# Reading a nanobody's interface with an acyl carrier protein

The starting design is a nanobody set against a largely helical, acid-rich surface of an acyl carrier protein from Salinibacterium sp. Structures and binding effects alike are computed predictions here, not measurements.

Target: MEQSEFIRLIAEILEVDADTVTAESLLDDLDWDSMSNLSFIAELDDTFGITVTSDELANASTVADLFALTTRGGA

Starting nanobody: QVQLQESGGGLVQAGGSLRLSCAASGQTSGIIFIGWFRQAPGKEREFVALITWRSGNTYYADSVQGRFTISRDNAETTVYLQMNSLKPEDTAVYYCAARVRIYSGGSYLTYYWGQGTQVTVSS

The two are predicted to dock like this:
């Protein structure tokens, strides 16, 4: 998944325009909450076949941190 | 548009069981998951359980893991929540919700919510 596609997905989950989201955006500034976590986990599972845990999400601070979870191994 | 109708709520003693149903109708092709949420008076709405639509995987809140089971009727768009070993702290209005992707002027995600069904667990 390309980073631009990922940023669009984050904007869809948050129900905001994609131009308001960057890789450097802080999740706290975006009002990312437990409902956002659920949508993210479910979308990655159902659409992309990627498994993400609640513990991995708890360690994420930025959109880039979430993107790293999609590349396996969280690099 | 997706319409959701909950049923199966009621009054039950602690340790008892109830089964909730959520019937989905309308344009169901964009569903990502259907799930259950609950809200007690004066509290925030909280996640209970969900089932992903294509993969059929299930996810549970820690507070209900091992006591509640979410399932789906393969022939119809009906989702069930089997609630066992009920506790007074499970008392809430239970809402069915669908997370749906919409293709209209672009792609976006939204929630559709049912009207809620009351579950009351007496001690």
């Amino acid at each position: 998944m390309e980073q631009s596609e990922f940023i669009r997905l984050i904007a869809e989950i948050l129900e905001v325009d994609a131009d308001t989201v960057t890789a450097e955006s802080l999740l706290d500034d975006l009002d990312w909450d437990s409902m956002s976590n659920l949508s993210f986990i479910a979308e990655l599972d159902d659409t992309f076949g990627i498994t993400v845990t609640s513990d991995e999400l708890a360690n994420a601070s930025t959109v880039a941190d979430l993107f790293a979870l999609t590349t396996r191994g969280g690099a | 548009q997706v319409q959701l109708q909950e049923s199966g709520g009621g009054l039950v003693q602690a340790g008892g069981s109830l089964r909730l149903s959520c019937a989905a109708s309308g344009q169901t092709s964009g569903i990502i998951f259907i799930g259950w949420f609950r809200q007690a008076p004066g509290k925030e709405r909280e996640f209970v359980a969900l089932i992903t639509w294509r993969s059929g995987n299930t996810y549970y809140a820690d507070s209900v893991q091992g006591r509640f089971t979410i399932s789906r009727d393969n022939a119809e768009t009906t989702v069930y929540l089997q609630m066992n070993s009920l506790k007074p702290e499970d008392t809430a209005v239970y809402y069915c919700a669908a997370r749906v992707r919409i293709y209209s002027g672009g792609s976006y995600l939204t929630y559709y919510w049912g009207q809620g069904t009351q579950v009351t667990v007496s001690s």

Numbering is sequential along each chain rather than by an antibody scheme. The binder's CDR2 loop gathers around target D45 and D46, while I32 and F33 of CDR1 cover target A42. CDR3 reaches target E12, I13, E15, M35, S39 and E43, and framework residues F37 and F47 rest against target M35 and L38. Each variant edits the binder and is compared with the template, the best design so far.

## 1. R99Y

Following R99Y, the complex is predicted to be more stable. The CDR3 arginine forms a salt bridge with target E15 and hydrogen bonds to target S39 and the I13 backbone, whereas tyrosine simply lies against S39. Perhaps those bonds do not repay the cost of pulling a charged group out of water. R99Y enters the template.

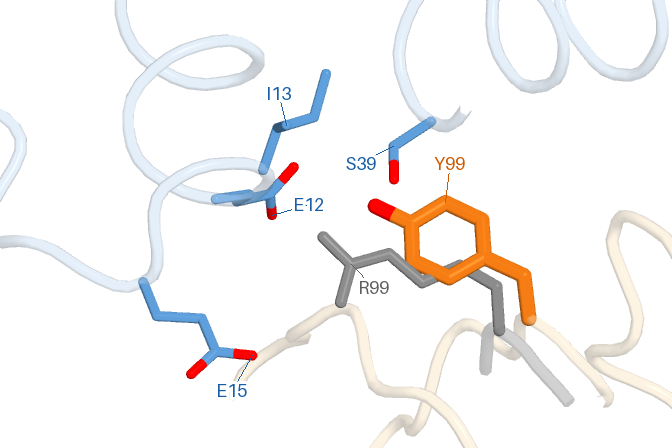
R99Y near target E12, I13, E15 and S39, with the old side chain gray, the new one orange and target residues blue. Throughout, dashed lines are the polar contacts of just the one model drawn; the description keeps to bonds found in a majority of the models.

## 2. L109I

When L109I is modeled, the complex is destabilized. Leucine in this CDR3 position touches target E12 and I13, but isoleucine reaches only E12. Branching closer to the backbone may spoil the fit in this template, even though binder Y99 gains a hydrogen bond to target S39. Leucine stays.

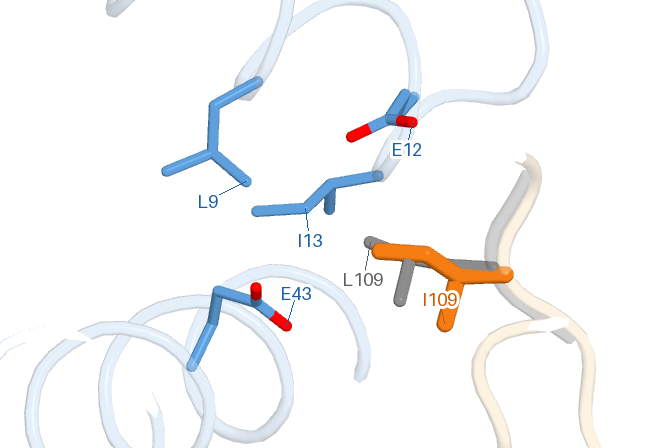
L109I beside target L9, E12, I13 and E43.

## 3. Y99F/L109Y

Our model suggests that Y99F/L109Y greatly hinders recognition of the target. F99 still meets target S39, and Y109 keeps leucine's contacts while adding a hydrogen bond to target E43. Binder S55 loses its backbone bond to target D46, but the contacts do not explain so large a drop. Neither edit is kept.

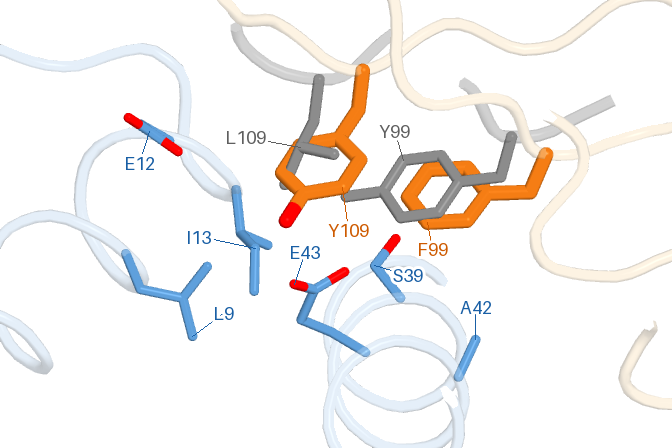
Y99F/L109Y with target E12, I13, S39 and E43.

## 4. N57S

Predicted engagement of the target by the N57S variant persists about unchanged. Serine gives up asparagine's close packing against target D45 but preserves the hydrogen bond, so a small donor seems sufficient at this CDR2 position. The template keeps asparagine.

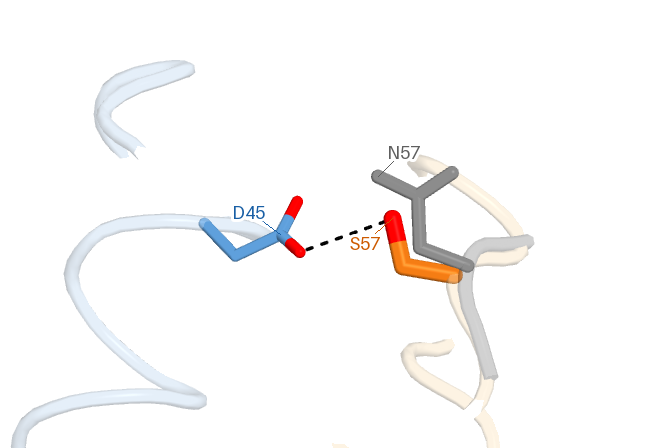
N57S next to target D45.

## 5. S55R/Y99N

Once S55R/Y99N is introduced, binding is expected to increase relative to the template. In CDR2, serine's hydrogen bond to target D45 gives way to arginine's bonds with the backbone of D45 and D46, and the longer side chain extends to target G49. A positive charge plausibly suits this acidic helix end.

N99 hydrogen bonds to target S39, where tyrosine only leaned, and binder F33 gains contact with target L38. The credit cannot be divided, and both edits join the template.

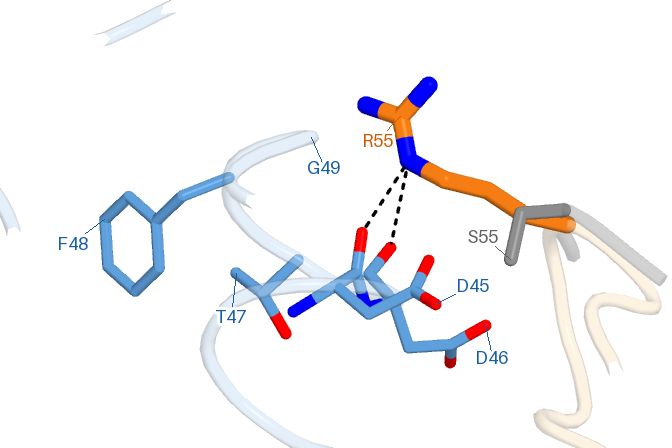
S55R among target D45, D46 and G49.

## 6. F33N

Versus the template, F33N is predicted to bind far worse. The CDR1 phenylalanine spans target L38 and A42. Asparagine reaches only A42, and neighboring binder I32 loses its own contact there. A small polar group is probably a poor cover for this nonpolar stretch of helix, so F33 remains.

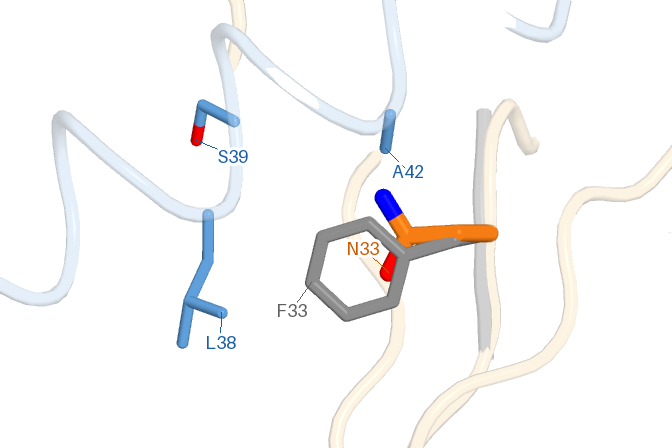
F33N facing target L38, S39 and A42.

## 7. N99Q

Following N99Q, the modeled complex is much less stable. Glutamine still hydrogen bonds to target S39, but the surroundings shift: binder F33 leaves target L38, and binder I32 trades target E43 for D46. The extra methylene may let the amide reach its partner only by disturbing nearby packing. N99 is retained.

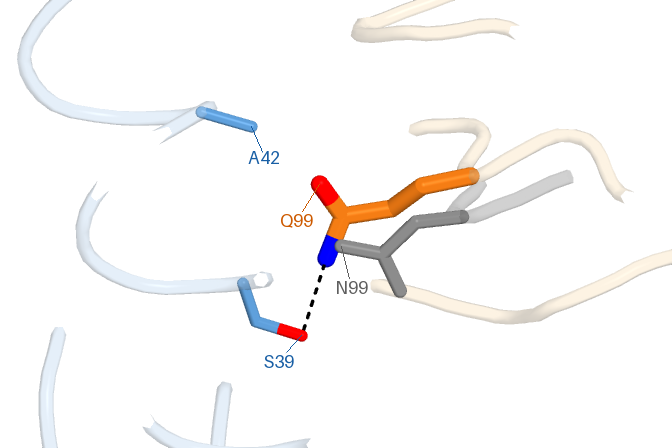
N99Q near target S39 and A42.

## 8. T110R

When T110R is modeled, the stability of the complex is essentially unaffected. The CDR3 threonine's hydrogen bond to E15, in a target loop, becomes a salt bridge with added packing. The cost of ordering a flexible arginine may cancel the attraction. The template keeps threonine.

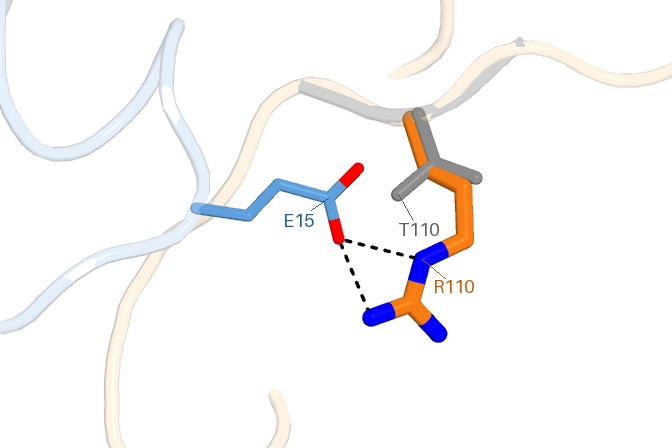
T110R beside target E15.

## 9. Y111Q

Our model suggests that Y111Q severely hinders recognition of the target. In the template, this CDR3 tyrosine rests on target M35 and hydrogen bonds to both the M35 backbone and target S39. Glutamine keeps only the packing. A rigid ring tipped with a hydroxyl apparently positions a polar group as a flexible amide cannot, and Y111 stays.

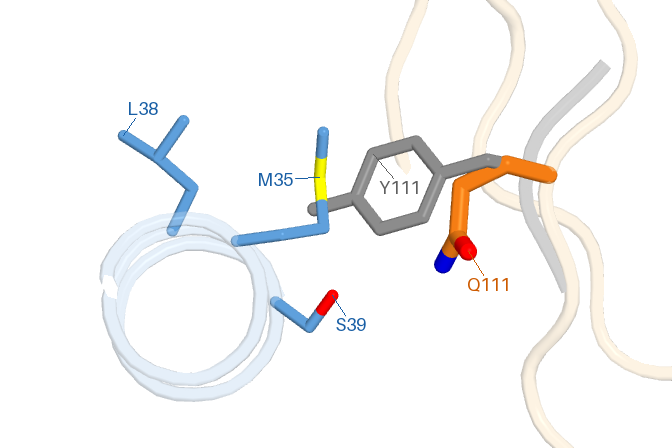
Y111Q with target M35, L38 and S39.

## 10. R54I/N57S/I102V/L109I

Engagement of the target by the R54I/N57S/I102V/L109I variant is predicted to intensify. In CDR2, I54 preserves arginine's packing and backbone bond with target D46, so these need no charge, and S57 still bonds to target D45. Position 102 in CDR3 has no steady target contact before or after.

I109 keeps a backbone-to-backbone bond with target E12 and now nestles against both E12 and I13. L109I alone was unfavorable in an earlier template, so either its effect depends on context or the other edits outweigh it. All four are carried forward.

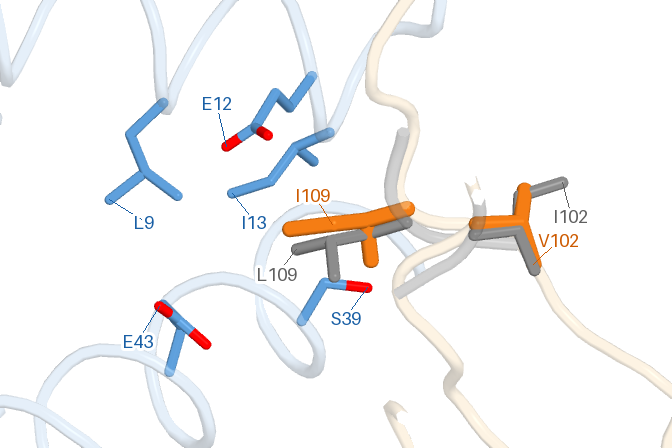
I102V and L109I, shown with target L9, E12, I13, S39 and E43.

## 11. T52S

Once T52S is introduced, binding is expected to decrease relative to the template. The CDR2 threonine sits against target A42 and D46 and hydrogen bonds to D46. Serine bonds to D45 as well but loses the packing, and binder Y59 lets go of target D45. Threonine's methyl group likely fills useful space, and T52 is kept.

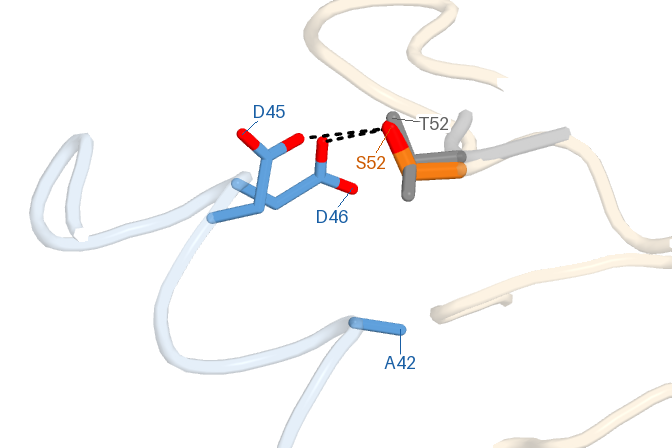
T52S near target A42, D45 and D46.

## 12. F33Y/Y59W/S107V/Y108H

Versus the template, F33Y/Y59W/S107V/Y108H is predicted to bind worse. Y33 still covers target L38 and A42, and H108 in CDR3 still touches target E15. However, W59 in CDR2 drops tyrosine's hydrogen bond to target D45, and V107 in CDR3 drops serine's to target E12. Binder W53 also loses its backbone bond to target D46. Removing hydroxyls from beside carboxylates is a plausible cause, though no edit is isolated. The template stands.

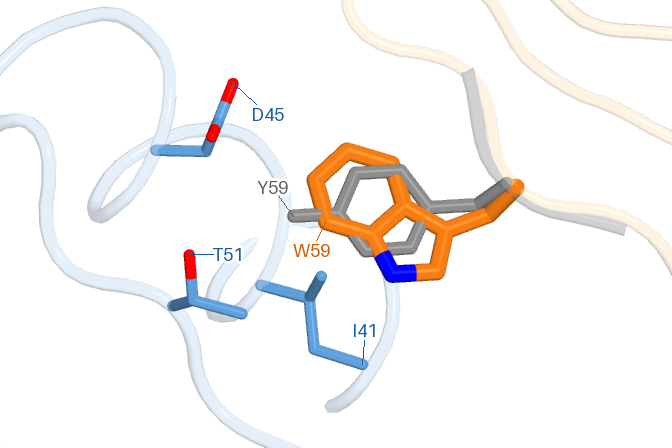
Y59W alongside target I41, D45 and T51.

## 13. L50W/S57K/S107N/Y111V

Following L50W/S57K/S107N/Y111V, the complex is computed to be far less stable. Leucine in CDR2 only grazes target L38, while W50 spreads over L38, I41 and A42. K57 forms a salt bridge with target D45, and N107 maintains the bond to target E12.

Against this, V111 lacks tyrosine's hydrogen bonds to target M35 and S39. The echo of Y111Q makes that the likeliest culprit, although the bulky tryptophan could contribute. The variant is set aside.

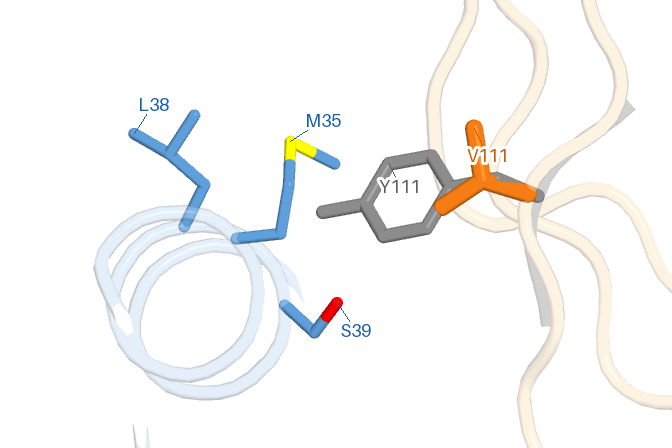
Y111V facing target M35, L38 and S39.

## 14. I54R/R55S/N99R/I109L

When I54R/R55S/N99R/I109L is modeled, the complex is strongly destabilized. These edits restore starting residues. R54 and R99 form salt bridges with target D46 and E15, respectively, while S55 gives up the bridge that R55 makes to target D45 in this template. L109 lacks the backbone bond to target E12, and binder F33 slips off target L38. Where charges sit appears to matter more than simply adding them. The template is unchanged.

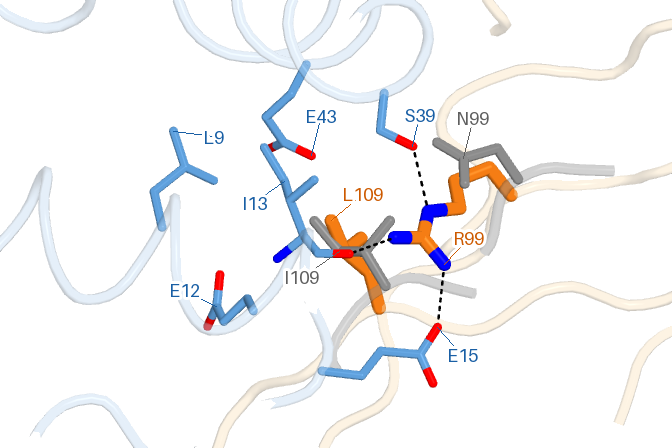
N99R and I109L with target E12, I13, E15 and S39.

## 15. I32N/Y108I

Our model suggests that I32N/Y108I hinders recognition of the target. N32 gains a hydrogen bond to the backbone of target S39 and still touches A42, but loses isoleucine's contact with E43. I108 meets target E15, as tyrosine does. Thinner nonpolar cover from CDR1 may be responsible, though the lost ring at 108 could matter too. Neither edit advances.

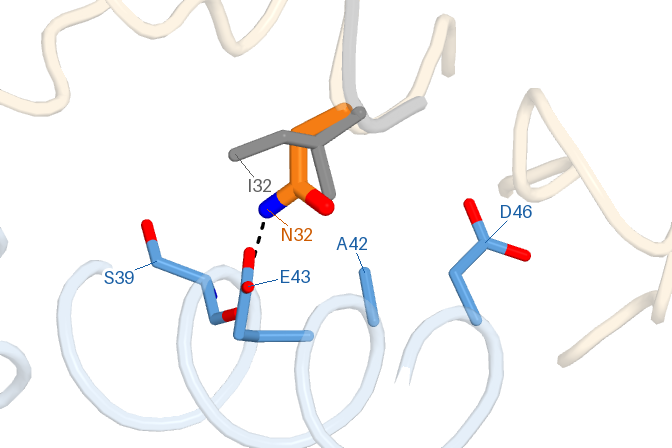
I32N near target S39, A42, E43 and D46.

## 16. I54M/Y59H/I109V/Y111L

Predicted engagement of the target by the I54M/Y59H/I109V/Y111L variant wanes sharply. M54 makes isoleucine's contacts with target D46, and H59 still bonds to target D45 but no longer lies against it. The shorter V109 falls short of target I13. L111 touches target M35 yet cannot hydrogen bond through its side chain, repeating the loss seen with glutamine and valine. Several losses may add up here, and the template holds.

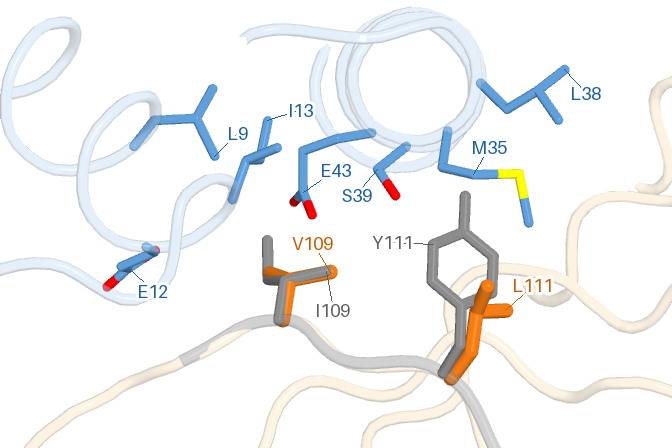
I109V and Y111L with target E12, I13, M35 and S39.

## 17. W53N/N99H

Once W53N/N99H is introduced, binding is expected to fall far below that of the template. N53 preserves the CDR2 backbone bond to target D46, and H99 retains the bond and packing with target S39. Binder F33 loses target L38, as it does with glutamine or arginine replacing N99. Tryptophan might also support the loop's shape, but the contacts leave the size of the drop unexplained. Both edits are rejected.

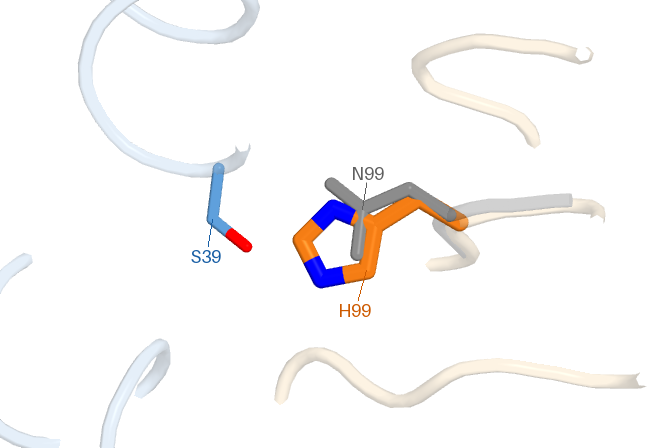
N99H beside target S39.

## 18. N99K/Y111H

Versus the template, N99K/Y111H is predicted to bind much worse. K99 leaves target S39 for M35, and H111 touches M35 without tyrosine's hydrogen bonds. Neither position now holds S39, and binder I32 also loses target A42. Histidine's ring is presumably too short to stand in for tyrosine. The template keeps N99 and Y111.

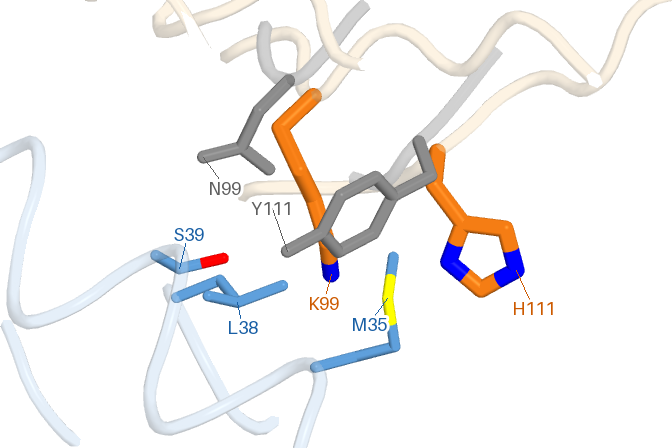
N99K/Y111H with target M35, L38 and S39.

## 19. F33G/T52S/Y59I/N99D

Following F33G/T52S/Y59I/N99D, the complex is predicted to be far less stable. The model cannot place this binder reliably, so its new contacts are unknown. The edits remove the ring over target L38, the methyl near A42 and the hydroxyl at D45, and bring a negative charge to an acidic target. Any of these could contribute, and none is adopted.

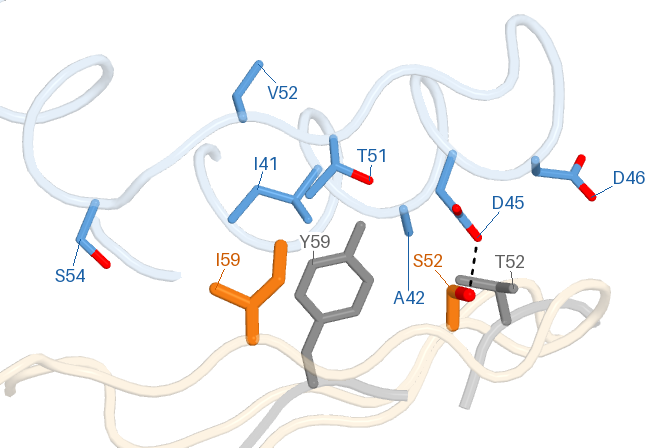
T52S and Y59I with target I41, A42, D45 and D46.

## The resulting design

The best design overall is variant 10, which differs from the start by R54I/S55R/N57S/R99N/I102V/L109I. It is predicted to bind far better than the starting nanobody, and its interface is modeled with confidence.

Final nanobody: QVQLQESGGGLVQAGGSLRLSCAASGQTSGIIFIGWFRQAPGKEREFVALITWIRGSTYYADSVQGRFTISRDNAETTVYLQMNSLKPEDTAVYYCAANVRVYSGGSYITYYWGQGTQVTVSS

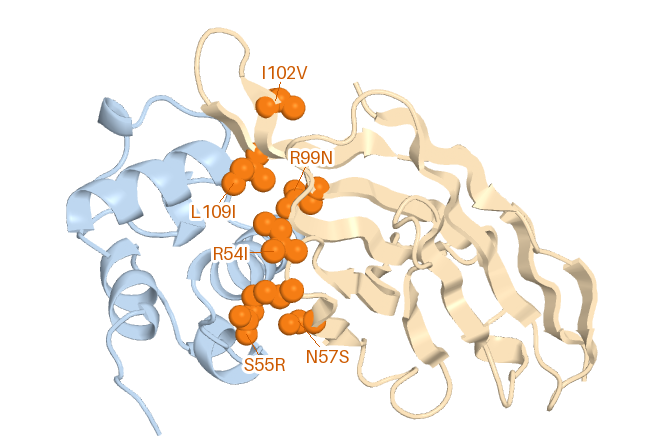
The whole final complex, with the target pale blue, the binder pale orange and side chains that differ from the start as orange spheres.

## What this target wants from a binder

The predictions favor nonpolar cover over target M35, L38 and A42, supplied by binder F33 with I32, F37 and F47. At target S39 they favor precisely placed neutral partners: asparagine at binder position 99 and tyrosine at 111. Single edits give the clearest support for F33, N99 and Y111.

Around target D45 and D46, the favored CDR2 has threonine at 52, a small hydrogen bond donor at 57 and, on evidence from combined edits, arginine at 55 and tyrosine at 59. Position 54 needs no charge. Beside target E12 and I13, the predictions favor an aliphatic residue at 109 long enough to reach I13, with the choice of leucine or isoleucine possibly depending on context.

The changes to avoid are making position 33 small and polar, lengthening N99 to glutamine, replacing Y111 and trimming T52. Although the target is acidic, extra salt bridges do not reliably improve predicted binding, and a new hydrogen bond seldom appears to make up for lost packing.